# Mutating a nanobody against a Thermotogae DNA-binding protein

Target, a DNA-binding protein from Thermotogae: MIYRETDDILFVRLDNHEDFYESLQKVLVDTGTKSGIVINGIGMLRDFELGWFNIQCTRYEKKRYSMPHELLSLQGNIALKNGEIFIHLHASLAGPSNEAFGGHLFGGAVCNTAEIFILKTPGLSLKRGEGELFNPLI

Starting nanobody, numbered sequentially along its chain: QVQLVESGGGLVQAGGSLRLSCVVSGSIGSSVRIGWYRQAPGKQRELVAAIGMKGSTQYVDSVKGRFTISKDNAKKTVYLQMNSLKPEDTADYFCNLRSYNSDEDDVWGQGTQVTVSS

Predicted complex (target, then binder):
Amino acid sequence: MIYRETDDILFVRLDNHEDFYESLQKVLVDTGTKSGIVINGIGMLRDFELGWFNIQCTRYEKKRYSMPHELLSLQGNIALKNGEIFIHLHASLAGPSNEAFGGHLFGGAVCNTAEIFILKTPGLSLKRGEGELFNPLI
Amino acid sequence: QVQLVESGGGLVQAGGSLRLSCVVSGSIGSSVRIGWYRQAPGKQRELVAAIGMKGSTQYVDSVKGRFTISKDNAKKTVYLQMNSLKPEDTADYFCNLRSYNSDEDDVWGQGTQVTVSS
Repeated sequence: MIYRETDDILFVRLDNHEDFYESLQKVLVDTGTKSGIVINGIGMLRDFELGWFNIQCTRYEKKRYSMPHELLSLQGNIALKNGEIFIHLHASLAGPSNEAFGGHLFGGAVCNTAEIFILKTPGLSLKRGEGELFNPLI
Repeated sequence: QVQLVESGGGLVQAGGSLRLSCVVSGSIGSSVRIGWYRQAPGKQRELVAAIGMKGSTQYVDSVKGRFTISKDNAKKTVYLQMNSLKPEDTADYFCNLRSYNSDEDDVWGQGTQVTVSS
């Protein structure tokens, strides 16, 4: 991976075969980025996992996809949960049919590239609080 | 249901070594990390070191070069090798599993005590 920053913007390029979350976490730790907005991300993922929160069961239902898919959109936020970086992301992806689908991004490996832009928000000091079903952004 | 069991704590002289073990039972996700945390009396619990499932590591500055985190996937065990121990390393040490990206799999062990004497 590589990254570059201005005062407000963090650009991250993740490279082929890198683990998406482990690599992104490393960049956030190395840059001290503890609060932010993931503006966008594009590229390709493989061996990724998407989830939908089932309200009736109060748990995520997850599906794993082994084949490479286009990463059409990536958005979410970066906050501290109990003093640790927490990366809340939703993604949209498309396979060979170009039909888009998505959900909560639980994991994946980078295929070819992932190009991610982050707005740093240190003045907001975003955190995860305690809630009934999940820990909301506060 | 995931459970974490720590072992390997004890009394050691300054300059000595200990190896902590965290045995993980149950099914865990792929986008989690396992961390060692410590809490000295009257202080807040703090991160010491963490390891991701693909082997990425993080250390706090006070332990860099002295402590090493590692894993054995076959044994479902995460180790903290603590070398050149100092009295200020005295604390309860806790293993934690957490997700990078969800509220699932946020689990703590019961801890193991480390005492470093002068």

All structures and outcomes here are computed predictions, with no binding measurements behind them.

## E104Q

Q: Binder E104, in CDR3, forms a salt bridge with target K62 and lies against target Y60, hydrogen-bonding to its backbone. What happens with glutamine?

A: Predicted binding is weaker, so the parent sequence stays. Q104 keeps no lasting contact with the target. Glutamine is similar in size but neutral, which suggests that the charge holds this side chain in place.

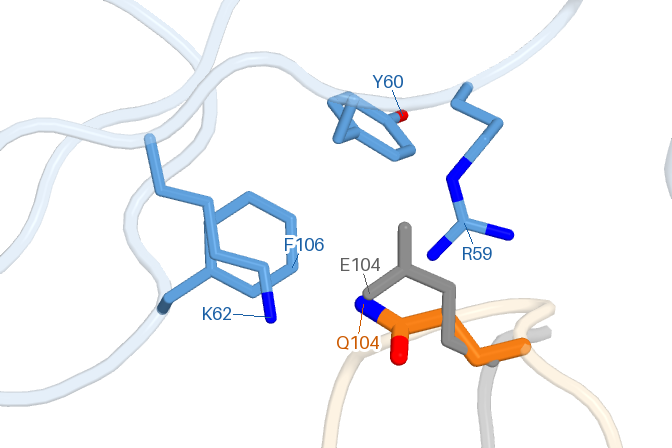
E104Q near target Y60 and K62, with the old side chain gray, the new one orange and target residues blue. Here and below, any dashes link polar atoms that lie close in one sampled model; a bond that most other predictions lack is treated as absent in the text.

## M53F and Y100R

Q: Binder M53, in CDR2, hydrogen-bonds through its backbone to target E22. Y100, in CDR3, rests against target Y21, E22 and Q25 and makes a backbone-to-backbone bond with target I87. How do phenylalanine at 53 and arginine at 100 fare?

A: The pair is expected to reduce affinity sharply and is dropped. The candidate has no reliable modelled position on the target, so its contacts cannot be read. Replacing a well-seated ring with a flexible, charged chain may be costly, but either mutation could be responsible.

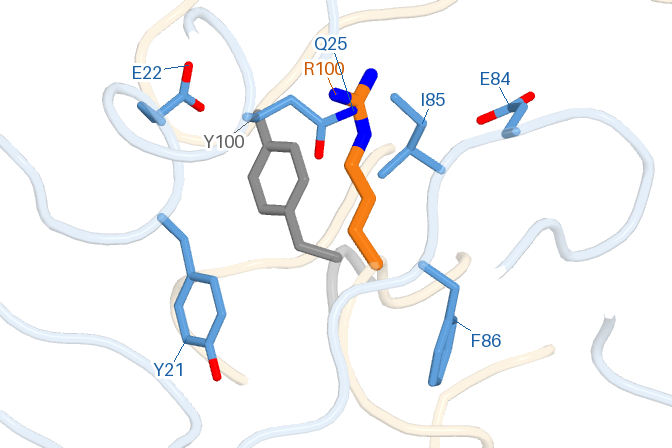
Y100R beside target Y21, E22 and Q25.

## R98H and N101V

Q: In CDR3, binder R98 forms a salt bridge with target E84. N101 touches target Y21 and F106 and hydrogen-bonds with target H104 and the F106 backbone. What do histidine and valine do in their places?

A: This candidate underperforms in silico and is set aside. H98 still touches E84 and bonds to the target I85 backbone, but the salt bridge is gone. V101 loses the F106 hydrogen bond, and binder Y100 slips off target Y21 and E22. These losses probably outweigh new backbone bonds to target K81, though the blame cannot be divided between the mutations.

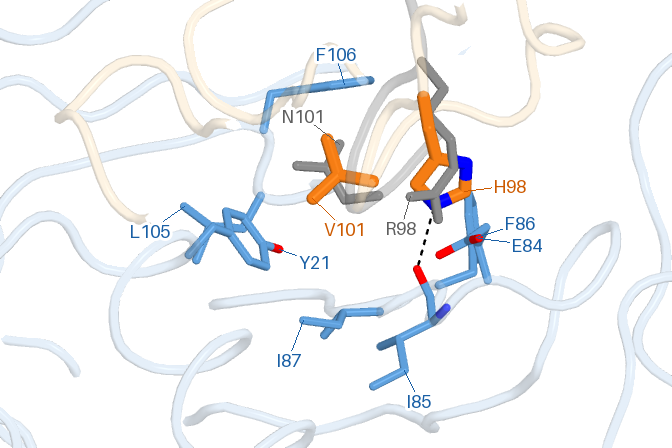
R98H and N101V with target Y21, E84, I85 and F106.

## M53L

Q: Binder M53 reaches target E22 only through its backbone. Does leucine make a difference?

A: Predicted binding is essentially unchanged, and methionine stays. L53 makes the same backbone bond, which plausibly explains the tolerance. Binder S30 also gains a hydrogen bond to target E49, without evident benefit.

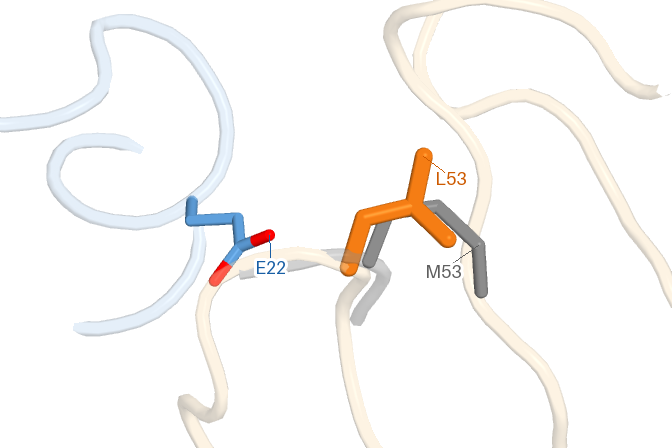
M53L next to target E22.

## N101T

Q: Binder N101 sits against target Y21 and F106, with hydrogen bonds to H104 and the F106 backbone. What follows from threonine?

A: The mutation is expected to enhance affinity and joins the parent sequence. T101 still touches both rings and keeps its backbone bond to H104. It gives up the F106 bond but hydrogen-bonds to target Y21, H104 and the I87 backbone, while binder D103 gains a bond to target N135. Threonine probably suits this aromatic yet polar site by offering a methyl group alongside a hydroxyl, which the similarly shaped valine lacks.

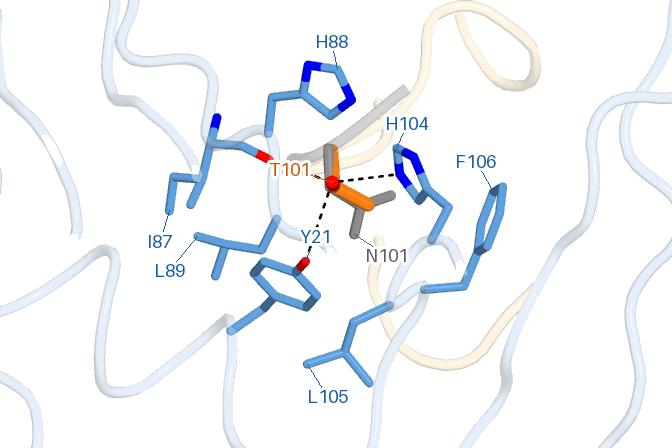
N101T among target Y21, I87, H104 and F106.

## Y100L

Q: The ring of binder Y100 lies against target helix residues Y21, E22 and Q25. How does leucine compare?

A: Predicted binding weakens, so tyrosine is retained. L100 keeps Y21, Q25 and the backbone bond to target I87, but loses E22. Binder G55 and S56 also lose contacts with E22, and binder R33 trades its salt bridge with target E84 for a hydrogen bond to Q25. The smaller side chain seems to let the surrounding interface shift.

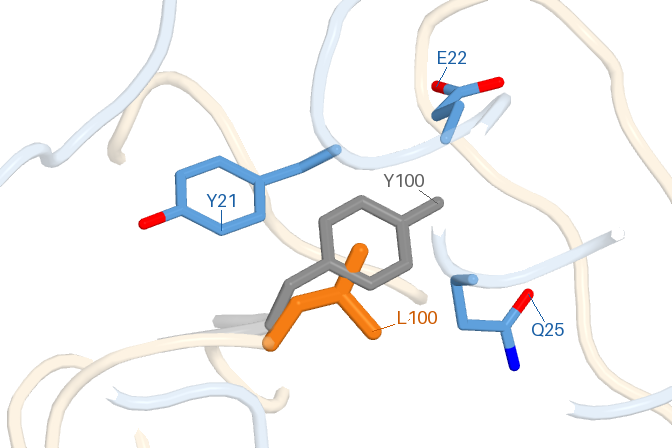
Y100L against target Y21, E22 and Q25.

## K54A

Q: Binder K54, in CDR2, touches target D19 and E22, and its backbone bonds to E22. What if it is shortened to alanine?

A: The candidate is level with the parent sequence in silico and is not adopted. A54 retains the D19 contact and the backbone bond. Despite its acidic neighbours, the lysine made no salt bridge, so its charge may contribute little.

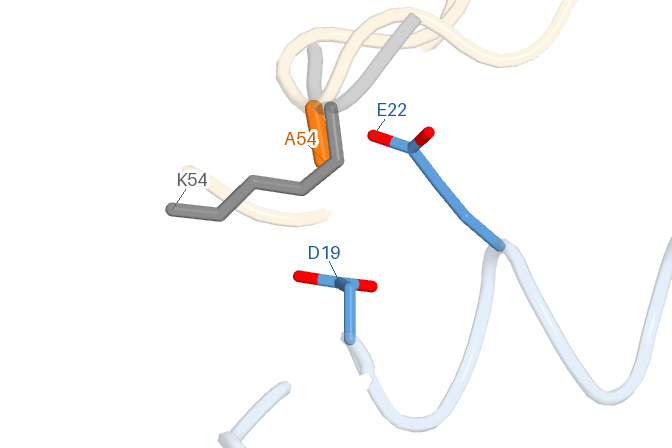
K54A beside target D19 and E22.

## G29S and K54A

Q: Binder G29, in CDR1, has no persistent target contact, while K54 touches target D19 and E22. What comes of pairing serine at 29 with alanine at 54?

A: Again, predicted binding hardly moves, and neither mutation is kept. S29 only grazes target E49, probably too lightly to matter, and A54 behaves as it did alone.

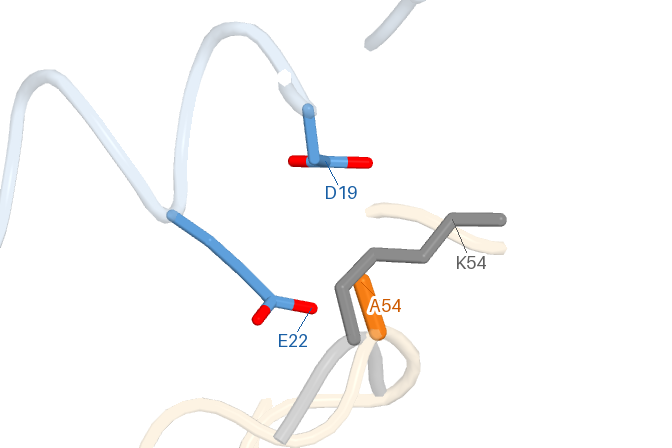
K54A, from the paired candidate, with target D19 and E22.

## S31A

Q: Binder S31, in CDR1, touches target Y21 and hydrogen-bonds to the target F106 backbone. What does alanine do here?

A: No clear change in affinity is predicted, so the parent sequence stands. A31 cannot make the side-chain hydrogen bond but nestles against both Y21 and F106. Nonpolar contact may compensate for the missing hydroxyl.

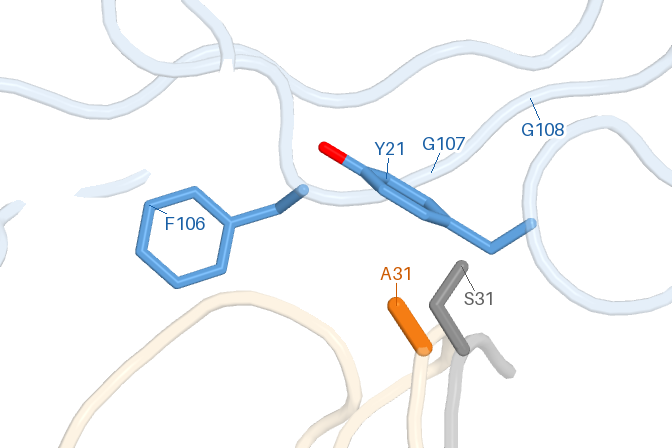
S31A near target Y21 and F106.

## S56D

Q: Binder S56, in CDR2, lies against target E22 and hydrogen-bonds to it through both backbone and side chain. How does aspartate fare?

A: Aspartate is expected to reduce affinity and is discarded. D56 keeps the backbone bond, but the side-chain bond disappears and a negative charge now sits close to E22. Repulsion between the carboxylates is the likely cause.

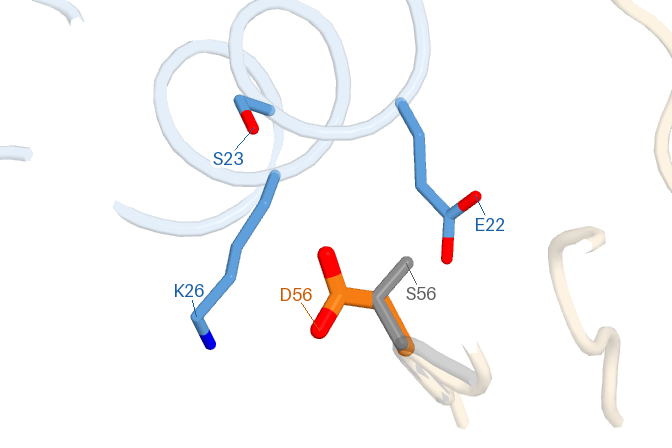
S56D with target E22, S23 and K26.

## S31G and I34V

Q: In CDR1, binder S31 contacts target Y21 and the F106 backbone, while I34 has no regular contact with the target. What happens with glycine at 31 and valine at 34?

A: Together they outperform the parent sequence in silico, and both are carried forward. G31 just brushes target F106 and G107, V34 stays clear of the target, and binder S30 now touches target E49. The contacts do not readily explain the gain. The loop may settle differently, but neither mutation can be credited alone.

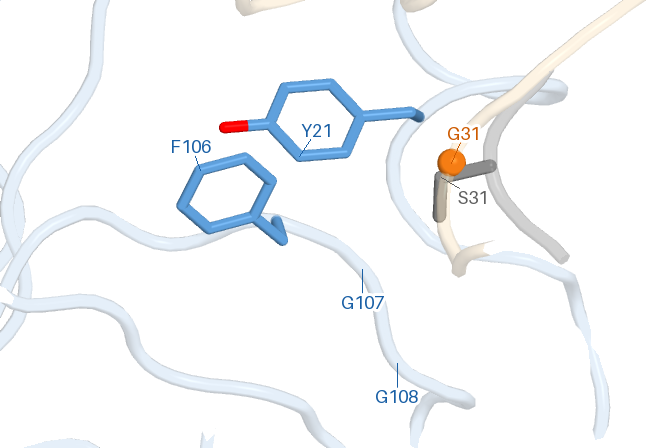
S31G near target Y21, F106 and G107.

## D105T

Q: Binder D105, in CDR3, forms a salt bridge with target K62. What is the effect of neutral threonine?

A: Predicted binding stays about the same, and aspartate remains. T105 makes no lasting target contact, and binder S30 leaves target E49. The bridge appears dispensable, perhaps because binder E104 also pairs with K62.

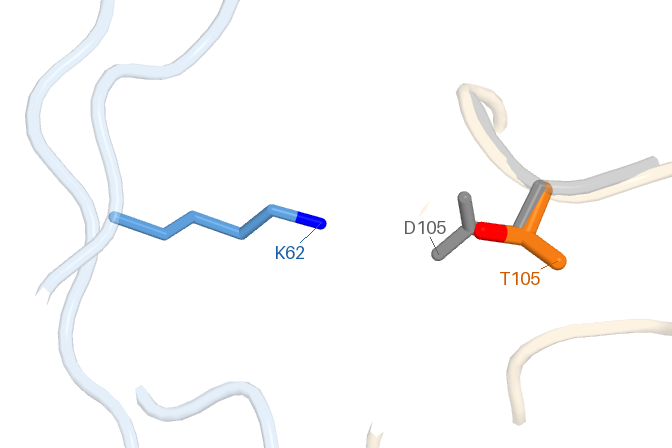
D105T near target K62.

## G29D

Q: Binder G29 offers the target no consistent contact. What does an aspartate here change?

A: The mutation is expected to leave affinity much as it was and is not kept. D29 forms a salt bridge with target K62, while binder S30 loses its contact with target E49. With acidic partners already serving K62, another may add little.

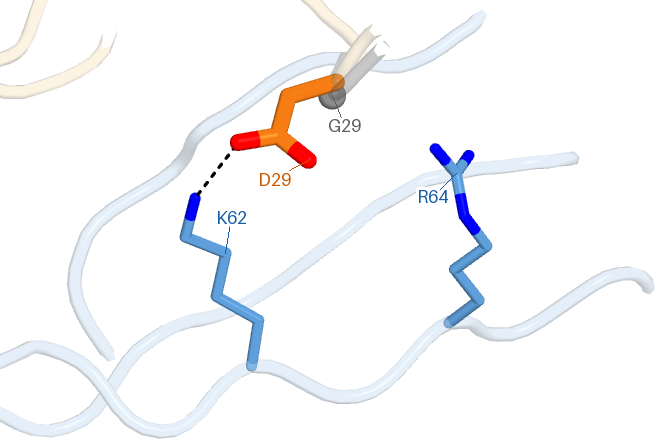
G29D with target K62 and R64.

## G55Y

Q: Binder G55, in CDR2, makes a backbone hydrogen bond to target E22. How does tyrosine behave here?

A: It underperforms in silico, so glycine stays. Y55 keeps the backbone bond, but its ring finds no target partner, and binder S56 loses its side-chain bond to E22. Glycine may allow a loop shape that tyrosine strains.

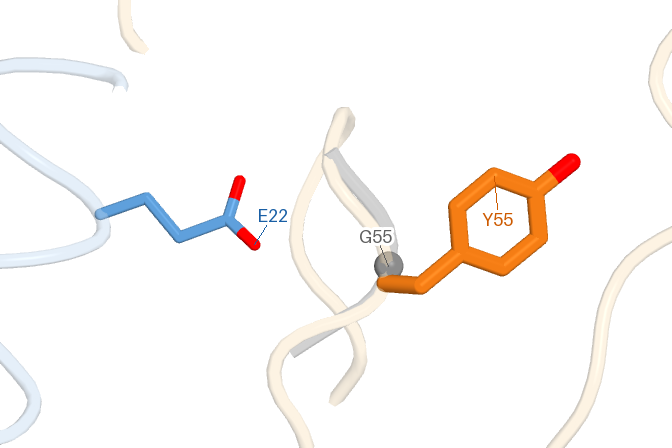
G55Y beside target E22.

## S56I

Q: Binder S56 touches target E22 and bonds to it through its hydroxyl and backbone. What results from isoleucine?

A: Predicted binding is stronger, and I56 enters the parent sequence. It gives up the hydroxyl bond but keeps the backbone bond and lies against both E22 and target K26. These charged residues have nonpolar stems, and isoleucine probably gains by covering them without the repulsion that aspartate brought.

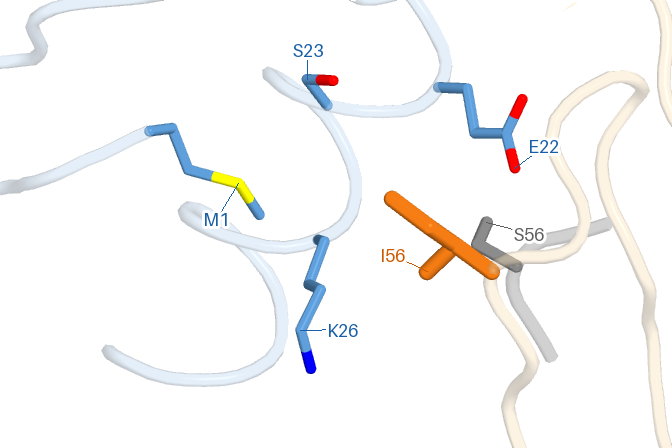
S56I against target E22 and K26.

## V32T and M53L

Q: Binder V32, in CDR1, makes no sustained target contact, and M53 bonds to target E22 through its backbone. What do threonine at 32 and leucine at 53 do together?

A: The candidate matches the parent sequence in silico, and neither mutation is taken up. T32 stays off the target and L53 preserves the backbone bond, so the interface probably registers little difference.

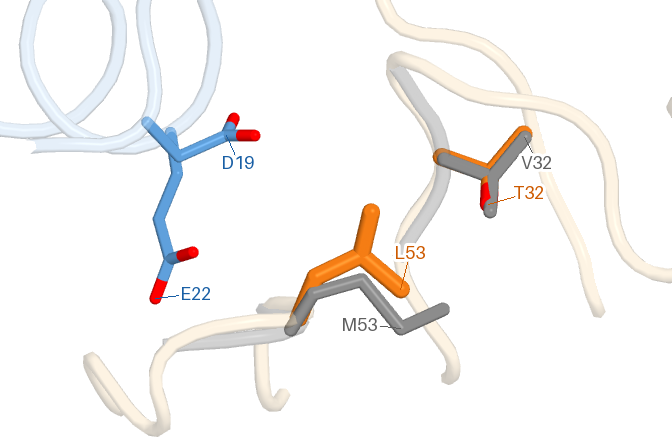
V32T and M53L, with target D19 and E22.

## The final sequence and what this target wants

The best design carries S31G, I34V, S56I and N101T. It has a confidently modelled interface and far stronger predicted binding than the starting nanobody.

Final sequence: QVQLVESGGGLVQAGGSLRLSCVVSGSIGSGVRVGWYRQAPGKQRELVAAIGMKGITQYVDSVKGRFTISKDNAKKTVYLQMNSLKPEDTADYFCNLRSYTSDEDDVWGQGTQVTVSS

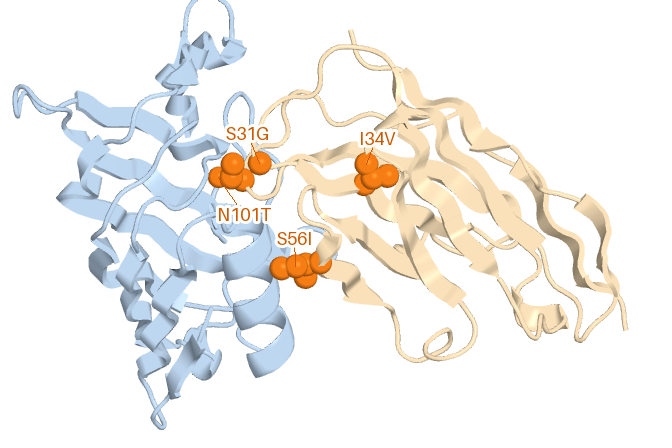
The final complex, with the target pale blue, the binder pale orange and the side chains that differ from the start as orange spheres.

In CDR3, the predictions favor tyrosine at binder position 100, against the target helix, and threonine at 101, hydrogen-bonding among target Y21, I87 and H104. They also favor a negative charge at 104 for target K62, whereas further acids at 29 or 105 matter little. Binder R33 and R98 pair with target E84, and D103 with target K81, although none of these was tested alone.

In CDR2, the backbone of binder residues 53 to 56 holds target E22. The predictions favor glycine at 55 and nonpolar isoleucine at 56, while tolerating leucine at 53 and alanine at 54. In CDR1, they favor G31 and V34 as a pair.

Changes to avoid, by these predictions, are neutralizing binder E104, shrinking Y100 to leucine, adding bulk at 55 and placing an acid at 56 beside target E22, along with the combinations R98H with N101V and especially M53F with Y100R.